# Single replacements in a minibinder against Immunity protein 7

The binder covered a surface of bacterial Immunity protein 7 made up mostly of loops, with parts of several strands and a short stretch of helix. This surface offered exposed aromatic rings, charged side chains of both signs, and a proline-containing segment leading into an acidic C-terminal tail. The first two helices of the 94-residue minibinder lay across it.

Target sequence: MKHSWRITKYWQRTPEGYLGSPTEEWTDFSDVGKRVSIEDYLVVEDAYLDAIRRFCIGIGVESLRIQSLERRDSRGYHEGQSLDLYGIERVVRDVLRNVIWCKLVSDSAEVHFGYDYYMYVVSSVDAEAALAEADPLLNIEPFLSPYLPEMDE

Starting binder sequence: GEEQRERQQRLLRHFLRFLSPMLARQRERDERGEPDNEEDAESDREVLLEHGAEMRRLGIHRLEGTVAILLSGNTTAEVLSAAIAAAERVLAAV

Co-folded model of the target and the binder:
């Protein structure tokens, strides 16, 4: 009985019917300084971080753990590391900037990252009210995260 | 160029990150003797469509058949394992 949402900056469905990045859209941190200015990128990044902050606060999550950490990193993160809200924001920023990849998990909430600035939040309690306060730049909708190994807990 | 190669590598790593839990869910359903979950299948299909489109955009054609098989609904544990192996081979070649 988990609640799951998808968070993106994309609003248009393709002819095939999925919510996708348009061909001309910037979709990766390597686009900064090319297809998108640093200033415009930071507005979007701040919106994603704000959504995570609102999610955690709104459902009473005080910590998450790093799970499935990939890539060596110079920031000293490790598998199973417990993070407070400030640590969560640092890790999410580093994931959005292609520094690392991981999941963030607890017994009551998870944060997952897909390709092209797709982000998923999963919780045991309904987070709709908290997520409704997020920046309207973001398209947030119910969507079962594909990164859950099994929904039947 | 080299930037495109890096984007290809990142996309392929994300595809593997997507396929791994998909295989885990299928193996769990097989062990329990459970039928497919329609909500999982709908989400997985949408993500498969998105990855397939990005692969075409980045010029990764060696997985087109693999993606097509998965989109047709053939997602047995054997097929998913083969898809992971194929994606790993393509990633190693990039």
């Amino acid at each position: 009985m988990k609640h799951s949402w998808r968070i993106t900056k994309y609003w248009q469905r393709t002819p095939e019917g999925y919510l996708g990045s348009p061909t001309e859209e910037w979709t990766d941190f390597s686009d900064v300084g090319k297809r998108v200015s640093i200033e415009d990128y930071l507005v979007v990044e701040d919106a994603y971080l704000d959504a995570i902050r609102r999610f955690c606060i709104g459902i009473g999550v005080e910590s998450l753990r790093i799970q499935s950490l990939e890539r060596r990193d110079s920031r000293g993160y490790h598998e199973g590391q417990s993070l407070d809200l400030y640590g969560i924001e640092r890790v999410v920023r580093d994931v959005l900037r292609n520094v690392i990849w991981c999941k963030l998990v607890s017994d009551s909430a998870e944060v997952h990252f897909g390709y092209d600035y797709y982000m998923y939040v999963v919780s045991s309690v309904d987070a709709e009210a908290a997520l409704a306060e997020a920046d309207p730049l973001l398209n947030i909708e119910p969507f079962l995260s594909p990164y859950l190994p099994e929904m039947d807990e | 160029g080299e930037e495109q190669r890096e984007r290809q590598q990142r996309l392929l790593r994300h595809f593997l990150r997507f396929l791994s839990p998909m295989l885990a869910r299928q193996r769990e359903r097989d062990e329990r003797g459970e039928p497919d979950n329609e909500e999982d299948a709908e989400s997985d299909r949408e993500v498969l469509l998105e990855h397939g489109a990005e692969m075409r955009r980045l010029g990764i054609h060696r997985l087109e058949g693999t993606v097509a098989i998965l989109l047709s609904g053939n997602t047995t544990a054997e097929v998913l394992s083969a898809a992971i192996a194929a994606a790993e081979r393509v990633l190693a070649a990039v």

All structures and binding changes described here were predicted by computation, and none was observed in an experiment. Each step made one replacement in the parent, meaning the best design up to that point, and was compared with it.

## Step 1: E3R

With E3R, predicted binding to the target dropped sharply. In the parent, E3 near the start of binder helix 1 formed a salt bridge with target K34. The variant could not be placed reliably on the target, so its contacts were unknown. Arginine would have put a positive charge beside the lysine, making repulsion a plausible cause. The parent was kept.

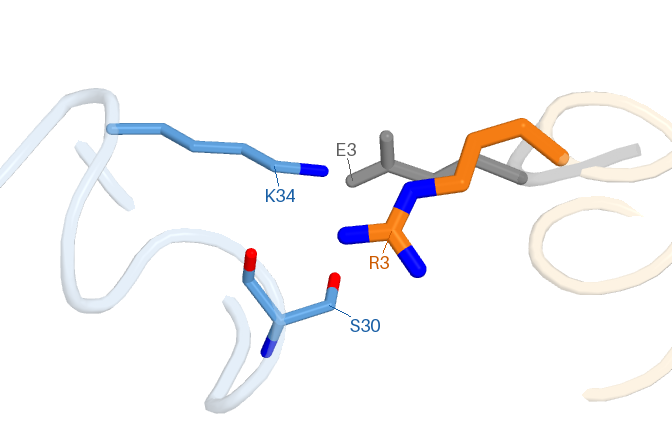
E3R overlaid on the parent's pose near target S30 and K34, with the old side chain gray, the new one orange and target residues blue. Each close-up shows one of several predicted models, with close polar atoms joined by dashes; a bond that most other predictions lack is treated as absent in the text.

## Step 2: E54H

The E54H replacement helped predicted binding. E54, in binder helix 2, had rested against target Y115 and D116, bringing its negative charge close to that of the aspartate. Histidine stayed against both residues and formed a hydrogen bond to D116, so the gain probably came from exchanging a repulsion for a favorable polar contact.

Elsewhere, binder R56 gained a salt bridge with target E16, and binder R57 a hydrogen bond to target Y18. Binder E46 lost its hydrogen bond to the backbone of target L19, and binder L49 its contact with Y18. The E54H design became the parent.

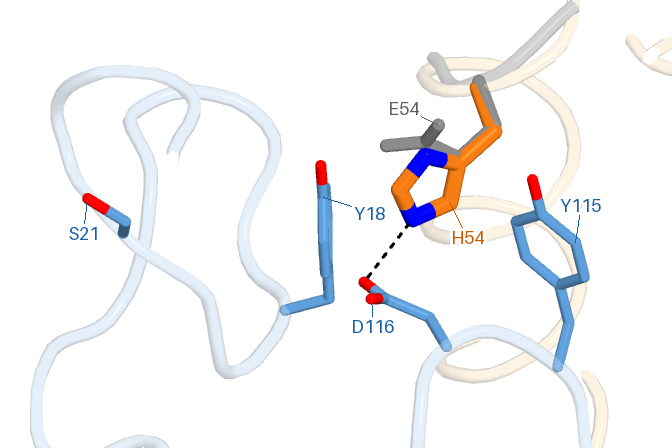
E54H with target Y18, S21, Y115 and D116.

## Step 3: V47M

When V47M was modeled, it appeared to leave binding essentially unaffected. V47 in binder helix 2 lay against target P146, and the longer methionine reached Y147 as well. However, binder D40 and S43 no longer packed against target L144, nor binder L49 against target G17. These losses may have offset the added nonpolar contact, and valine was retained.

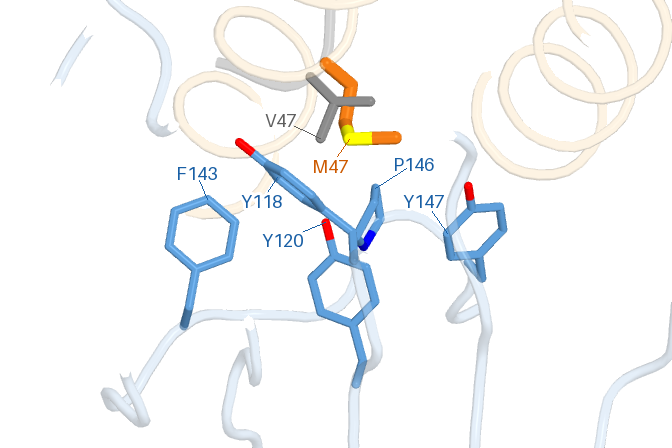
V47M with target Y118, Y120, F143, P146 and Y147.

## Step 4: F18W

The binder was altered by F18W, and its predicted grip on the target loosened greatly. Both rings at this helix 1 position rested on target P146. In the variant, binder R10 lay near the similarly charged target R71, binder R56 lost its salt bridge with target E16, and binder R57 gained a hydrogen bond to the backbone of target S21. The bulkier indole may have disturbed the seating of the helices, although the local contact did not explain the loss. Phenylalanine stayed.

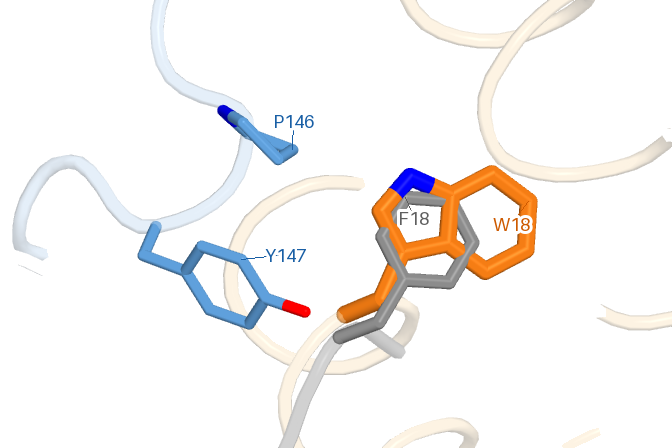
F18W with target P146 and Y147.

## Step 5: E50D

Given E50D, computed binding fell steeply. E50 in binder helix 2 lay against target Y18 and Y118, close to the negative charge of D116. No dependable bound arrangement emerged for the variant. Aspartate keeps the charge but is one methylene shorter, so it may have sacrificed packing against the tyrosines while remaining unfavorable near D116. The replacement was discarded.

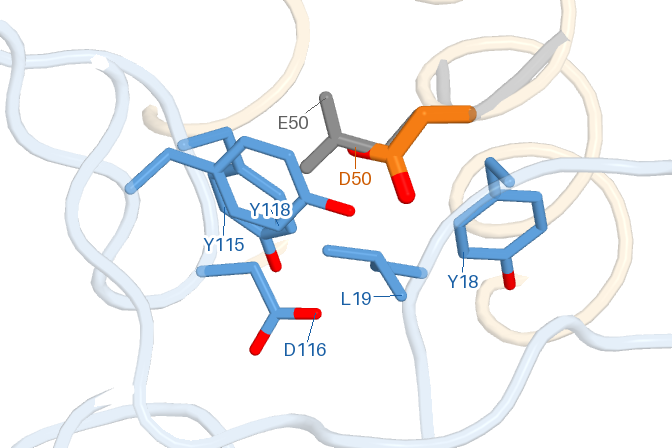
E50D overlaid on the parent's pose, with target Y18, L19, Y115, D116 and Y118.

## Step 6: D44P

The D44P replacement severely hurt predicted binding. Binder D44 had only grazed target P146, yet the variant's position on the target became uncertain. Proline lacks a backbone amide hydrogen and tends to bend helices, so distortion of helix 2 was a likelier cause than the loss of so slight a contact. Aspartate was kept.

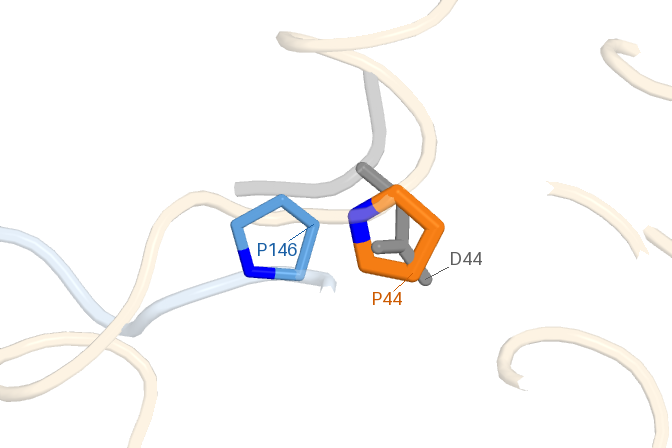
D44P overlaid on the parent's pose, beside target P146.

## Step 7: E3M

In the model, E3M appeared to make little difference to binding. Methionine gave up the salt bridge between binder E3 and target K34 but packed against the lysine instead. Binder R57 gained a hydrogen bond to the backbone of target S21, and binder L49 lost contact with target G17. Read alongside E3R, this suggested that the salt bridge was dispensable and that arginine's positive charge had been the difficulty. The parent was unchanged.

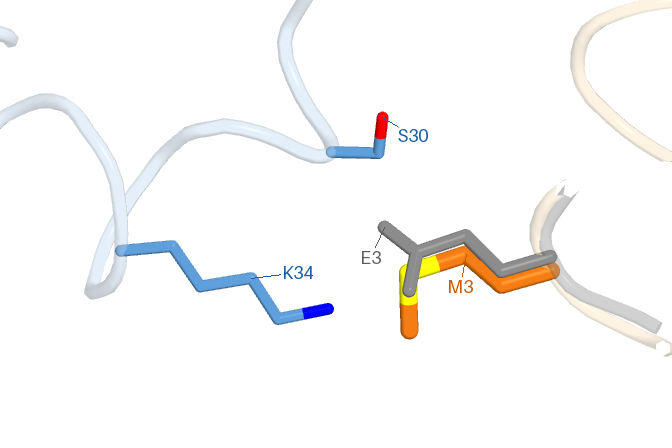
E3M with target S30 and K34.

## Step 8: E46I

E46I was introduced, and the binder's predicted hold weakened. E46 in helix 2 had formed salt bridges with target R6 and R13 while lying against Y18 and F143. Isoleucine preserved the aromatic contacts but could not pair with the arginines, which probably accounted for the decline.

The binder also shifted. Its R7, R17 and R25 gained packing against target D28, Y147 and P146, respectively, while R17 lost packing against target E70, and binder E39 and D40 drew away from target L144. Glutamate was retained.

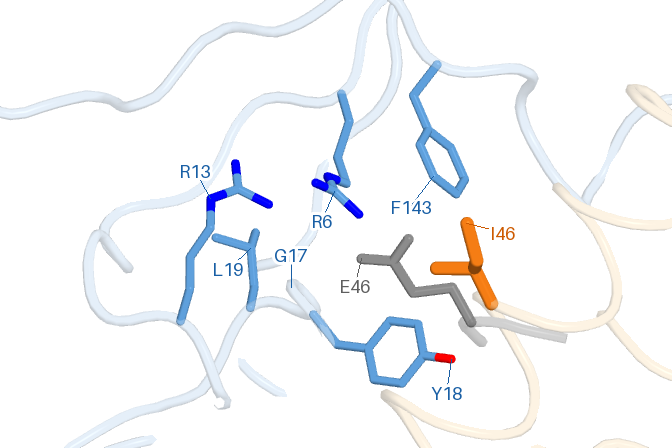
E46I with target R6, R13, Y18 and F143 among the residues drawn.

## Step 9: R25A

Predicted binding dropped markedly with R25A. From binder helix 1, R25 had hydrogen-bonded to the backbone of target P146 and L148 and lain along P149 and E150. Alanine merely brushed E150, and binder P21 lost contact with target Y147. Arginine's reach and hydrogen-bond donors apparently anchored the target's C-terminal segment in a way a methyl group could not. R25 was kept.

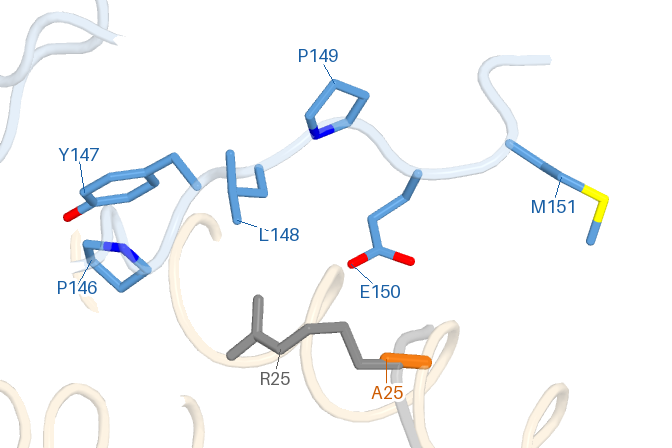
R25A with the target segment from P146 to M151.

## Step 10: E28P

The E28P replacement was predicted to hurt binding greatly. E28, late in binder helix 1, had rested against target E150, whereas the variant had no trustworthy placement. As at position 44, proline probably disrupted the helix, here about one turn from R25. That effect could not be separated from the loss of the glutamate's own contact. The parent stood.

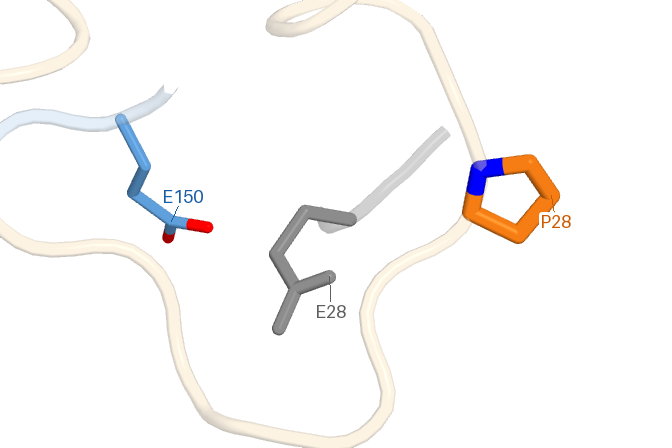
E28P overlaid on the parent's pose, beside target E150.

## Step 11: N37D

Modeling of N37D left binding about where it had been. N37, in a binder loop, had no consistent partner on the target, and aspartate made only glancing contact with target M151. Binder E3 came near the like charge of target D31, binder R7 lost its hydrogen bond to target T27, and binder L49 parted from target G17. The position seemed peripheral, and the replacement was not carried forward.

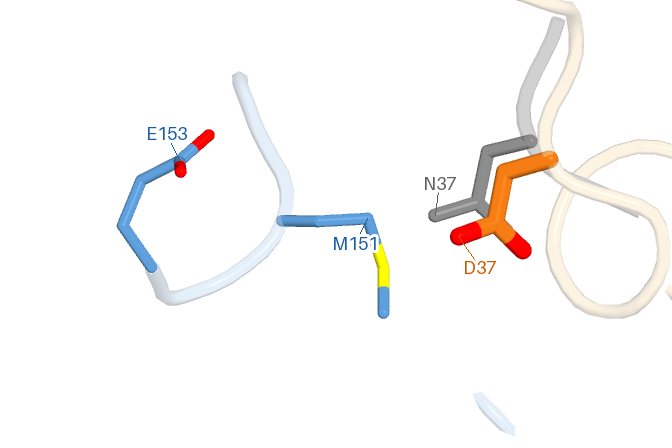
N37D with target M151 and E153.

## Step 12: E39D

The binder received E39D, and its predicted grip remained much as it was. E39 in helix 2 had packed against target L144, which the shorter aspartate scarcely reached. Binder R7 also lost its hydrogen bond to target T27. The same shortening had been costly at position 50, so the packing at position 39 probably contributed little. Glutamate stayed.

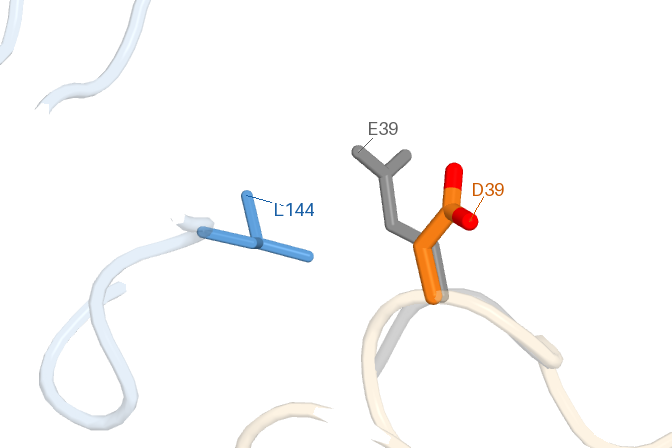
E39D beside target L144.

## Step 13: A24V

With A24V, computed binding stayed level. A24 in binder helix 1 made no lasting contact with the target. Valine came just within reach of target P149, and the other contacts were unchanged. The added methyl groups presumably buried too little surface to matter, and alanine was kept.

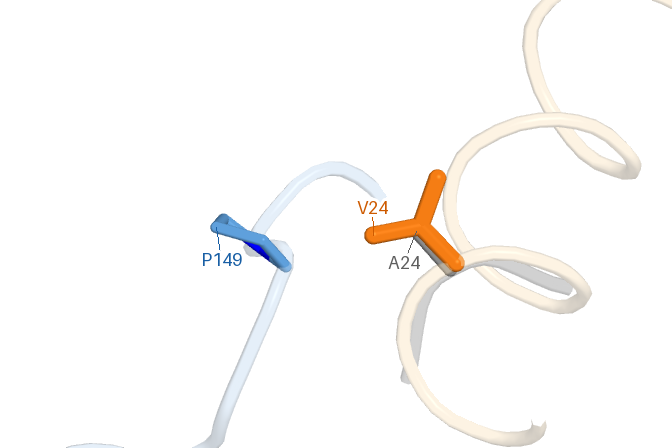
A24V beside target P149.

## Step 14: D40Q

The D40Q replacement improved predicted binding. D40 in binder helix 2 had lain against target L144. Glutamine maintained that contact and added a hydrogen bond to the backbone of target S145, while binder L49 lost contact with target G17. Glutamine is longer than aspartate and its neutral amide can donate hydrogen bonds, which probably suited this exposed backbone. The design carrying E54H and D40Q became the parent.

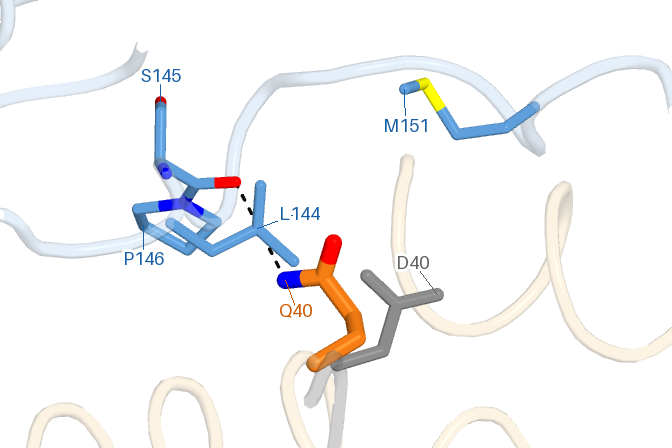
D40Q with target L144, S145, P146 and M151.

## Step 15: R7W

When modeled, R7W appeared to impair binding severely. R7 in binder helix 1 had formed a salt bridge with target D31, whereas tryptophan only skimmed target D28. Binder H14 and F18 gained packing against target W101 and Y147, respectively, but this did not compensate. A large neutral ring seemed a poor match for this acidic patch, and arginine was retained.

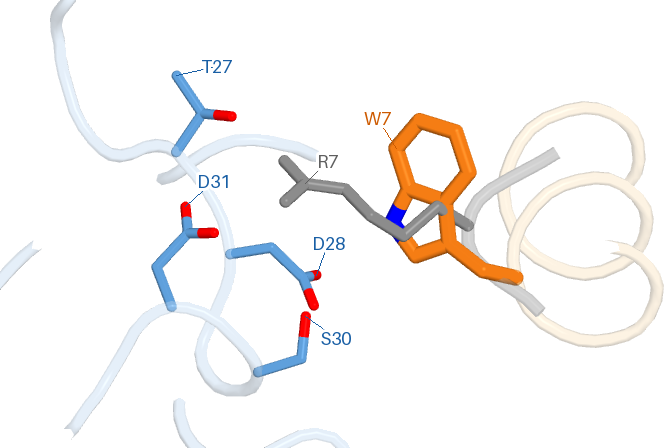
R7W with target T27, D28, S30 and D31.

## Step 16: R17M

The binder was changed by R17M, which loosened its predicted hold. R17 in helix 1 had lain against target W101 and E70 and formed a salt bridge with the glutamate. Methionine kept only the contact with W101, which binder H14 now also touched. A nonpolar chain could thus pack against the ring, and the loss of E70 as a partner was the likely cost. R17 was kept.

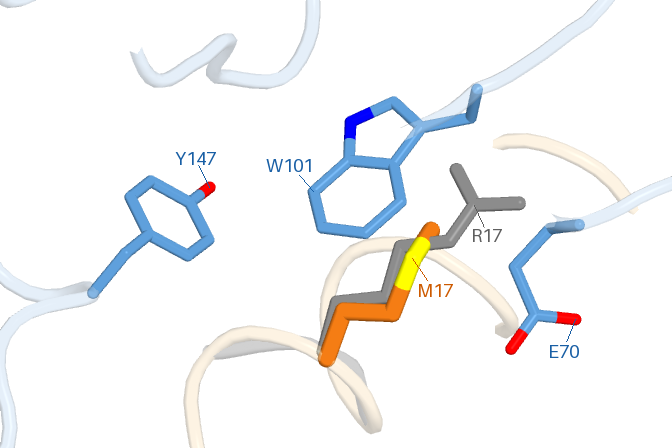
R17M with target E70, W101 and Y147.

## Step 17: R57K

Given R57K, predicted binding held roughly steady. R57 in binder helix 2 had hydrogen-bonded to target Y18, with which lysine made only marginal contact. Binder R10 gained packing against target D28, and binder E3 approached the like charge of target D31. The hydrogen bond appeared to matter little, at least with the positive charge preserved. The replacement was not adopted.

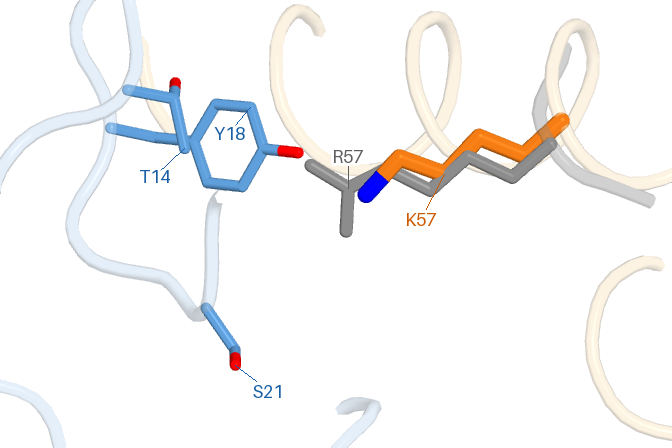
R57K with target T14, Y18 and S21.

## The design with D40Q and E54H

The best design overall carried D40Q and E54H, both in helix 2. Its predicted binding was far better than that of the starting design, and its interface was modeled with confidence.

Final binder sequence: GEEQRERQQRLLRHFLRFLSPMLARQRERDERGEPDNEEQAESDREVLLEHGAHMRRLGIHRLEGTVAILLSGNTTAEVLSAAIAAAERVLAAV

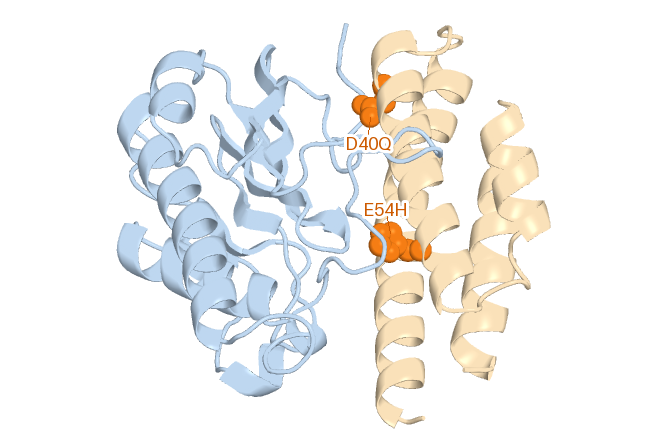
The whole final complex, with the target pale blue, the binder pale orange and the side chains from D40Q and E54H as orange spheres.

## What the predictions favored on this surface

The predictions favored long, charged side chains matched to the target's charges: binder R7 with target D31, binder R17 with target E70, and binder E46 with target R6 and R13. Along the target's C-terminal segment, they favored side chains able to reach and hydrogen-bond to the backbone, namely arginine at binder position 25 and glutamine at 40. Beside target D116, histidine at binder position 54 was preferred to an acid.

Size mattered at the packing sites. Phenylalanine at binder position 18 fared far better than tryptophan against target P146, as did glutamate at position 50 compared with aspartate against target Y18 and Y118. Binder positions 3, 24, 37, 39, 47 and 57 each tolerated a replacement without predicted benefit.

The predictions argued against a positive charge facing target K34, nonpolar side chains at binder positions 7, 17 and 46, truncation of binder R25, and proline at position 28 or 44 within the interface helices.